Reshaping a nanobody interface against a CdiI immunity protein

The site on this CdiI immunity protein domain-containing protein from Actinomycetes posed a mixed chemical problem. Hydrophobic helical surfaces lay beside acidic side chains and exposed backbone, so a binder had to cover nonpolar patches without stranding polar groups away from water.

Target sequence, possibly one domain of the protein: MTAMDPLVPALAGLVVDAVWFFESCDDDEVDPDSAVKMMEGVGGELLRLPLDQRDRLLQVLTDLAEAEQDPGRREFLDSFPFAFGLVEEQED

Starting nanobody (VHH): QLQLVESGGGLVQAGGSLRLSCTASGSFKSMGWFRQGPGKEREFVAVILSGGSYIYYVDSVKGRFTISRDNAKNTLYLQMNSLKSEDTAVYYCAASKYRFLPLNYWGKGTRVTVSS

Folding the sequences together gives this model.
């Protein structure tokens, strides 16, 4: 167990930002089929995490959302676990 | 709170046609259809984005099925032509608030039975 290496929340944030980048691209900036495949790949890797590591990631995402000043990014951080199947529907 | 309700399933003879509908209680960026045949895993059928012309089909239905949506009515359609016995399944409407992320909202399904 780490005392939360600062690299962990930094990398989690980068993954979120990369996902959001693909989501935000114009249709001519990214091939939709490739984007869907990439997002399915991201989800698959996250769902393969051992449960204790999945719980750790969920806490990191919660902390990032609580600290986020931009409402749009905060909303996406809040939605990210449900969007990728890490939690059940209706998460706060 | 957000809901997807499918309709239009039924019994049809091989070679026939059916049109499925899915009414959403709110706006979704991507919507699609999945199906689950007897004793099989759920499989992807088709997807359409709300604002674009991006439409994607599984190979087994290309040329026979047409997905469309009416954004003003929050309704997704699946026109199924030249139906085969292997198209027999429960068809599920699915959706996401996002363009490329997994479809994470699901309807209860509508049954399609194709008889010979």
């Amino acid at each position: 167990m780490t005392a939360m290496d600062p690299l962990v929340p930094a990398l989690a944030g980068l993954v979120v930002d990369a996902v959001w980048f693909f989501e935000s691209c114009d249709d001519d900036e990214v091939d939709p089929d490739s984007a869907v495949k990439m997002m399915e790949g991201v989800g698959g890797e996250l769902l393969r995490l051992p449960l204790d590591q999945r719980d750790r990631l969920l806490q990191v995402l919660t902390d990032l959302a609580e600290a986020e000043q931009d409402p749009g990014r905060r909303e996406f951080l809040d939605s990210f676990p449900f969007a990728f199947g890490l939690v059940e529907e209706q998460e706060d | 709170q957000l809901q997807l309700v499918e309709s239009g399933g039924g019994l049809v003879q091989a070679g026939g046609s059916l049109r499925l509908s899915c009414t959403a209680s709110g706006s979704f960026k991507s919507m699609g259809w999945f199906r689950q045949g007897p004793g099989k895993e759920r499989e992807f059928v088709a997807v359409i984005l709300s604002g674009g012309s991006y439409i994607y089909y599984v190979d087994s239905v290309k040329g026979r099925f047409t997905i469309s949506r009416d954004n003003a009515k929050n309704t997704l359609y699946l026109q199924m032509n030249s139906l085969k016995s292997e198209d027999t399944a429960v068809y599920y409407c699915a959706a996401s608030k996002y363009r490329f992320l997994p479809l994470n909202y699901w309807g209860k399904g509508t049954r399609v039975t194709v008889s010979s």

All structures and outcomes here were computed, and none was confirmed by experiment. Numbering runs sequentially along each chain, not by an antibody scheme. Replacements were always in the nanobody, and each trial was built on and compared with the reference, the best design up to that point.

Trial 1 was Y98→G + R99→K + P102→A. Y98 had lain against target E23, F76, S79 and A83, hydrogen bonding to S79. R99 had bonded to the target backbone at E23 and C25 and formed a salt bridge with D27, while P102 rested on target F84. The modelled interface deteriorated sharply. No reliable pose emerged, but losing an aromatic ring and loosening the loop with glycine and alanine were plausible causes.

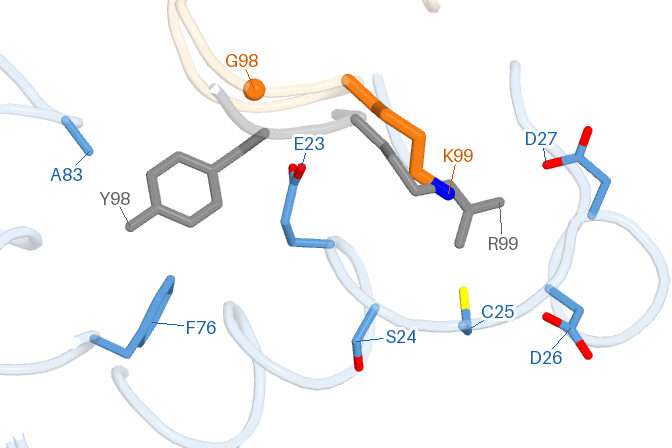
R99→K and Y98→G near target E23, C25, D27 and F76, with old side chains gray, new ones orange and target residues blue. Each close-up shows one of several predicted models, with close polar atoms joined by dashes; only those that persist from model to model count as bonds in the text.

Trial 2 made Y54→H + R99→Q + F100→K. Y54 had touched target P32 and D33, R99 had paired with target D27, and F100 had sat among target F22, E23, V30, P32, A35 and V36. Predicted binding was essentially unchanged, and the reference stayed. Q99 lost the salt bridge, but H54 hydrogen bonded to target D27, and K100 to the target backbone at F22, E23 and C25. New polar contacts may have offset the losses.

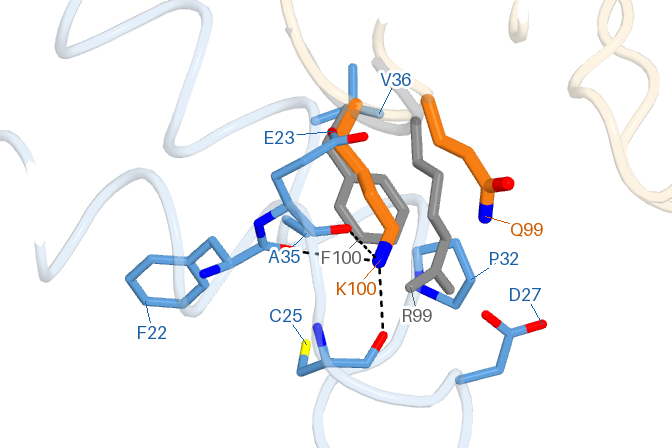
F100→K and R99→Q beside target F22, E23, C25 and D27.

Trial 3 combined Y98→F + R99→K + L101→A. Y98 had bonded to target S79 and R99 to target D27, while L101 had nestled against target V19, M39, F76 and F84. The combination was predicted to weaken binding. Its pose was uncertain, though the missing hydroxyl or reduced hydrophobic bulk could have contributed.

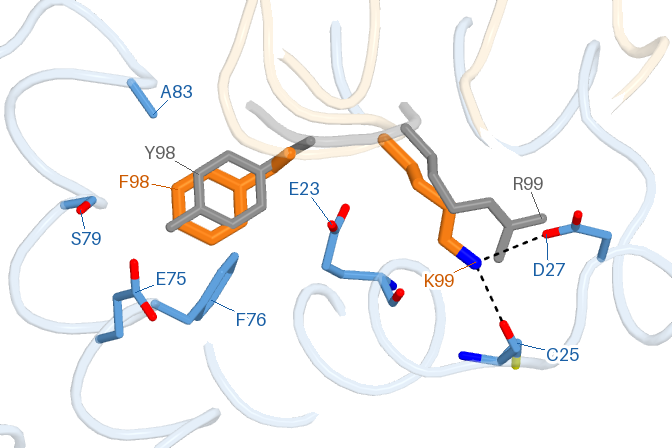
R99→K and Y98→F with target E23, D27, F76 and S79.

In trial 4, Y98→N + R99→N + L101→Y replaced the same residues, which had met target S79, D27 and the patch around M39, respectively. A large deterioration of the modelled interface followed. The nanobody could not be placed with confidence; the asparagines may have been too short, or tyrosine too bulky for the leucine site.

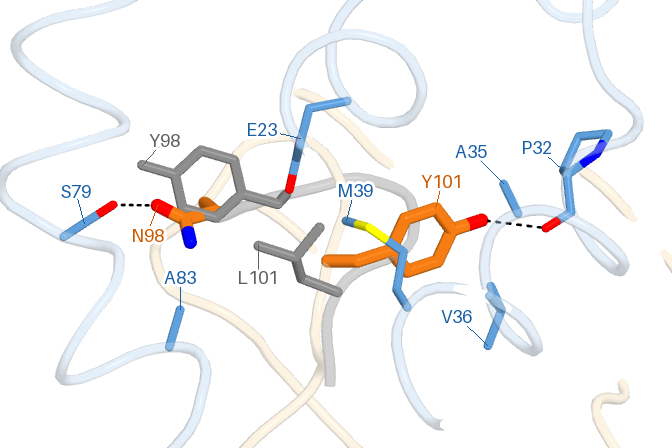
L101→Y and Y98→N near target E23, M39, S79 and A83.

Trial 5, F100→L + L101→H, altered the side chains that had covered the target patches around V36 and M39. Binding was predicted to weaken greatly. There was no dependable pose to inspect, but polar histidine seemed a poor match for the target's methionine and phenylalanines.

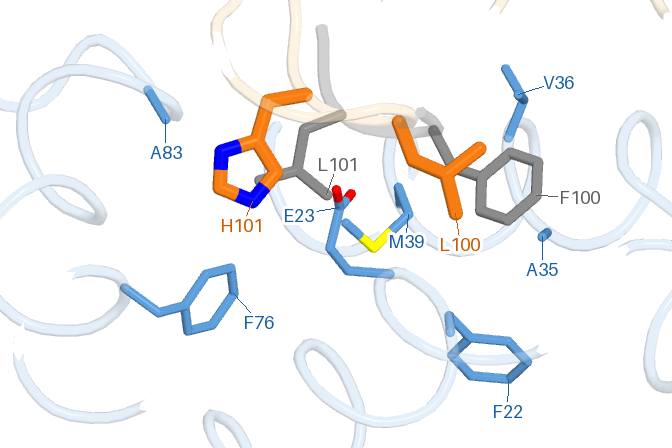
F100→L and L101→H among target F22, V36, M39 and F76.

Trial 6 introduced Y54→I + Y98→N, where Y54 had contacted target P32 and D33, and Y98 the surface around target F76. The modelled interface deteriorated severely, leaving no trustworthy pose. Every variant so far that altered Y98 had fared worse, suggesting a sensitive position, although it had never changed alone.

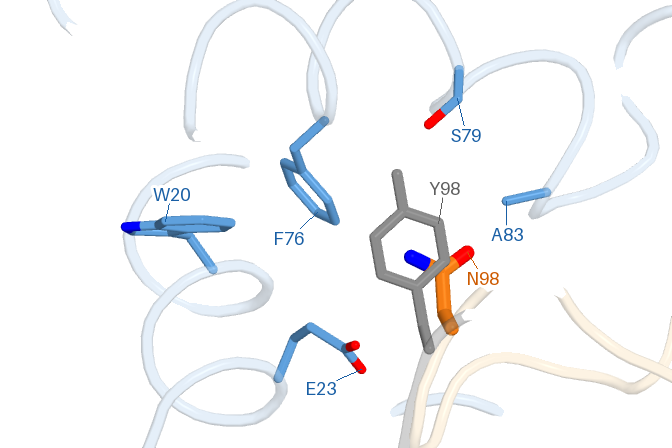
Y98→N beside target E23, F76, S79 and A83.

Trial 7 was R99→K + N104→R. R99 had engaged target E23, C25 and D27, and N104 had leaned on target F82 and bonded to its backbone. This pair was predicted to strengthen binding and became the reference. K99 preserved the arginine's contacts. R104 kept the hold on target F82 and added a hydrogen bond to the V87 backbone, contact with A83 and G85, and a salt bridge with E88. Its reach and positive charge offered a plausible explanation, but neither replacement was tested separately.

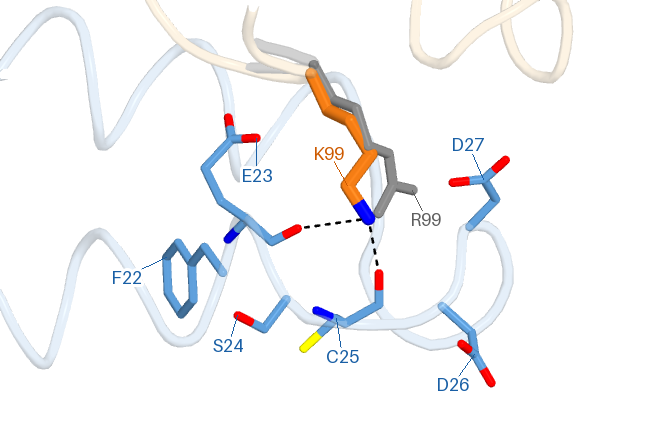
R99→K next to target E23, C25 and D27.

Trial 8 made S30→R + Y98→W + F100→Y. Binder S30 had no consistent partner, Y98 had bonded to target S79, and F100 had occupied the patch around target F22 and V36. The modelled interface improved, and all three were carried forward. W98 gave up the hydrogen bond but spread across target E23, E75, F76 and S79. Y100 kept the phenylalanine's contacts, and R30 grazed target V36. The broader ring at 98 may have covered the helix better, though its share of the gain was unknown.

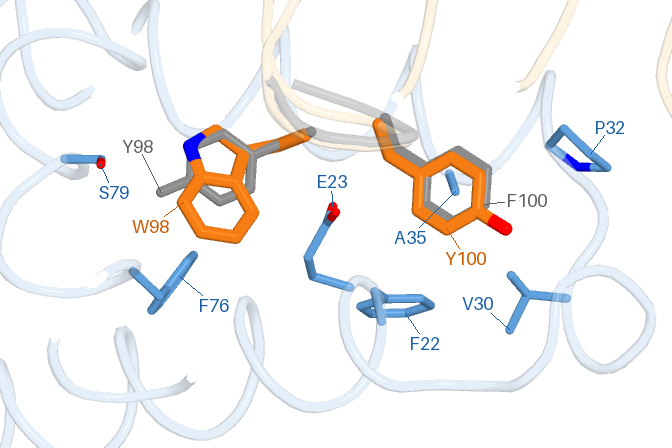
F100→Y and Y98→W against target F22, P32, F76 and S79.

Trial 9 combined Y100→V + P102→M + R104→W. Y100 had touched target F22, V30, P32, A35 and V36, P102 had met target F84, and R104 had held target F82 and A83. Predicted binding weakened. V100 shifted toward target M39 and F76, M102 moved to target V36, and W104 found no lasting partner. Binder Y105 also left target F82, suggesting that the loop had slipped away from that end of the site.

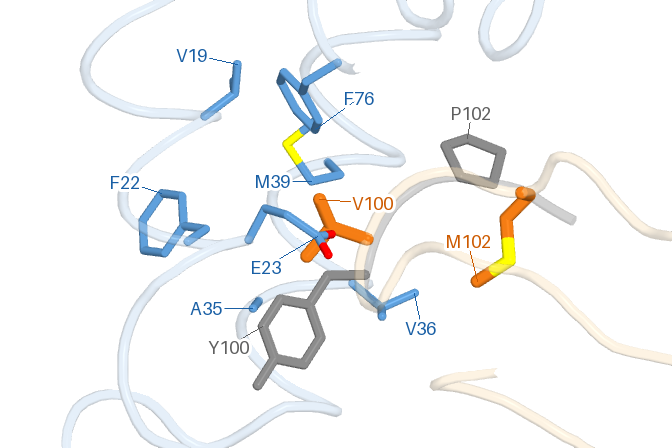
Y100→V and P102→M with target F22, V36, M39 and F76.

Trial 10 was G51→D + I55→T + Y56→T. G51 had brushed target D27, and the other two had no regular contact. The modelled interface was about as good as before, so the reference stood. D51 sat near the like charge of target D27, and T56 just reached target D33. These peripheral changes either mattered little or cancelled out.

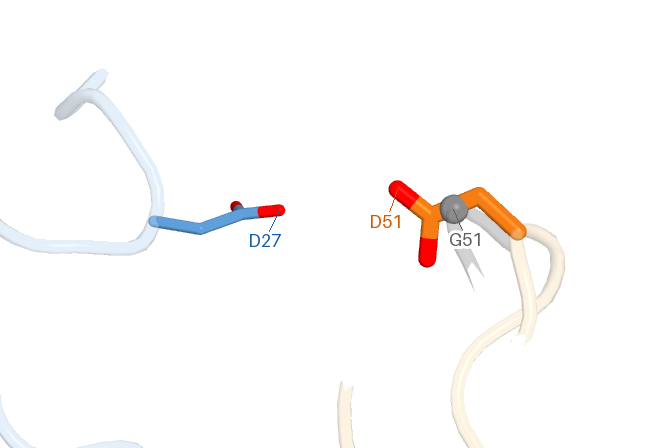
G51→D beside target D27.

In trial 11, W98→Y + Y100→F + R104→N restored three starting residues. W98 had covered target E75 and F76, Y100 the target patch around P32, and R104 target F82 and A83. The reversal was predicted to weaken binding substantially. Y98 regained the bond to target S79 but lost E75, N104 no longer reached target A83, and binder K99 lost its salt bridge. Since R30 and K99 remained, the result supported W98, Y100 and R104 as a group.

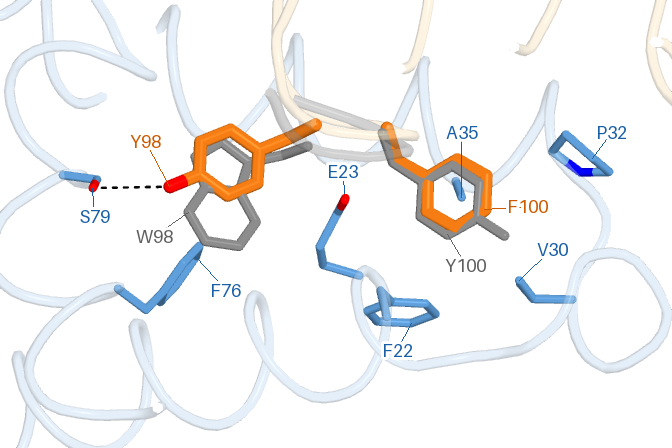
Y100→F and W98→Y near target F22, P32, F76 and S79.

Trial 12 introduced K97→Y + P102→I + R104→F. K97 had formed a salt bridge with target E75, P102 had rested on target F84, and R104 had bonded to the target F82 backbone. The modelled interface deteriorated markedly. No credible pose remained; removing two positive charges facing an acidic target was one possible cause, and losing proline's rigidity another.

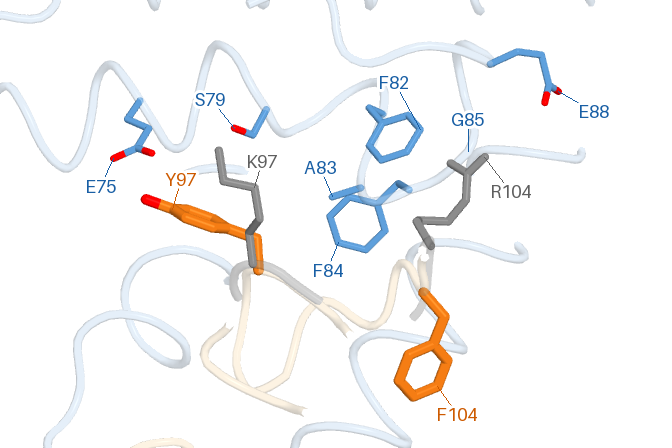
R104→F and K97→Y, laid onto the earlier design's pose, near target E75, F82 and E88.

Trial 13 made Y54→R + Y100→F + R104→D. Y54 had touched target P32 and bonded to the backbone of D27 and D28, Y100 had lain by target F22 and V36, and R104 had bonded to target F82. Predicted binding became much weaker. R54 lost the bond to target D28, F100 kept the same partners, and D104 lost the backbone bond. Charge reversal near an acidic target loop was a likely contributor, though not isolated.

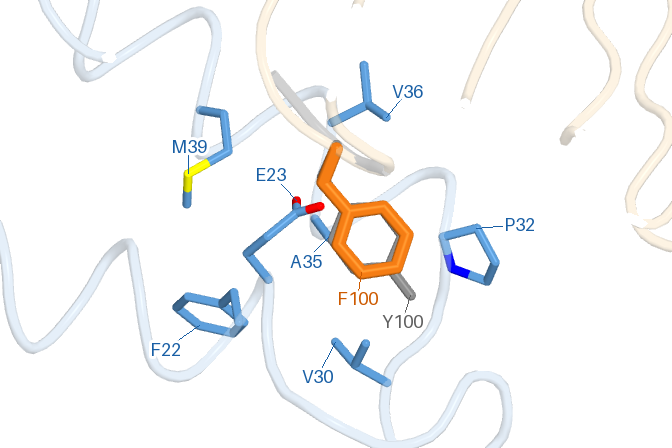
Y100→F among target F22, V30, P32 and V36.

Trial 14, L49→N + I55→T + Y56→T, changed residues that had no persistent contact with the target. The modelled interface improved, making this the reference. N49 and T55 remained without partners, T56 skimmed target D33, and binder L101 gained contact with target E23. These contacts did not readily explain the gain. Trial 10 had carried the same threonines, so N49 may have helped here, or D51 may have masked a benefit there.

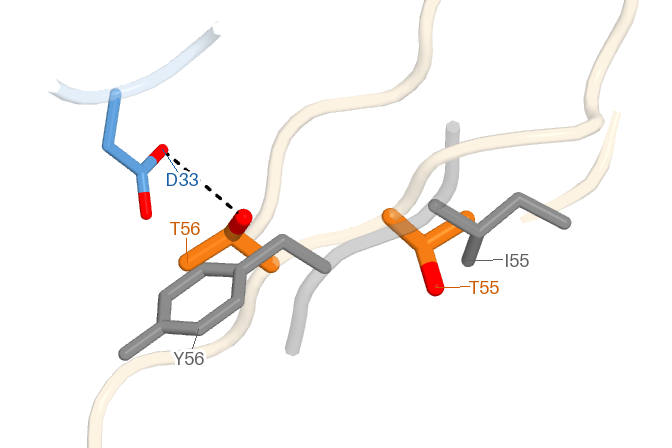
Y56→T and I55→T with target D33.

Trial 15 combined T56→Y + L101→G + R104→N. T56 had grazed target D33, L101 had met target E23, M39, A83 and F84, and R104 had bonded to the target backbone at F82 and V87. The set was predicted to weaken binding considerably. Y56 had no stable contact, G101 offered only a backbone bond to target E23, and N104 reached only target F82. Binder W98 shifted toward target V19 and M39, perhaps into space that leucine had vacated. Lost hydrophobic cover and shorter reach could both have contributed.

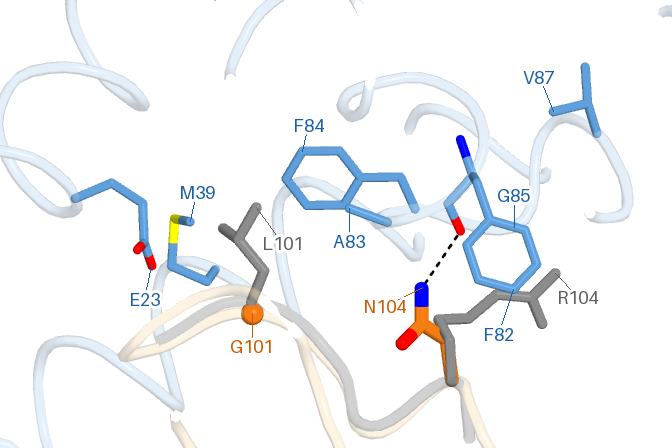
L101→G and R104→N beside target M39, F82, F84 and V87.

Trial 16 was W98→Y + P102→L + R104→L. W98 had lain across target E23, E75, F76 and S79, P102 against target F84, and R104 along target F82, A83 and V87. The modelled interface deteriorated steeply. The pose was unresolved, but a smaller ring, a looser loop and leucine's inability to form side-chain hydrogen bonds were all candidate causes.

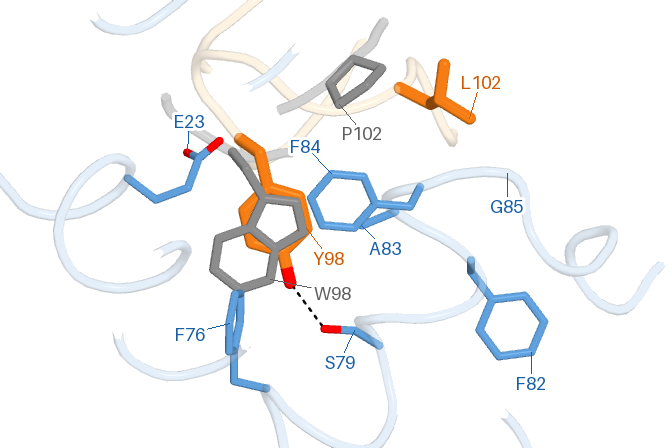
W98→Y and P102→L near target F76, S79, F82 and F84.

The best design came from trial 14 and carried S30→R + L49→N + I55→T + Y56→T + Y98→W + R99→K + F100→Y + N104→R. Its modelled interface was far better than the starting one, although predicted with only moderate confidence.

Final nanobody: QLQLVESGGGLVQAGGSLRLSCTASGSFKRMGWFRQGPGKEREFVAVINSGGSYTTYVDSVKGRFTISRDNAKNTLYLQMNSLKSEDTAVYYCAASKWKYLPLRYWGKGTRVTVSS

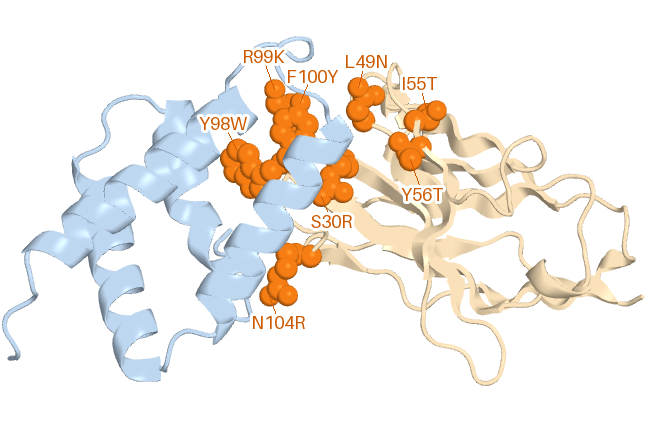
The whole final complex, with the target pale blue, the binder pale orange and side chains that differ from the start as orange spheres.

For this target, the predictions favored a binder loop at positions 97 to 105 that combined hydrophobic cover with long, positively charged side chains. Tryptophan at 98 covered the target helix around F76, tyrosine at 100 occupied the patch around target F22 and V36, and leucine at 101 met target M39 and F84. Binder P102 and Y105 rested on target F84 and F82, respectively. Lysines at 97 and 99 paired with target E75 and D27, and arginine at 104 reached the target backbone at F82 and V87; its salt bridge with E88 did not persist. At the edge, binder R30 touched target V36, and Y54 engaged target P32 and D33. Positions 99 and 100 allowed some latitude, since glutamine and lysine were tolerated there alongside H54.

The predictions disfavored designs with small side chains at 98, or without leucine at 101, proline at 102 or, once gained, arginine at 104. Because replacements always came in groups, these preferences were firmer for the combinations than for any single residue.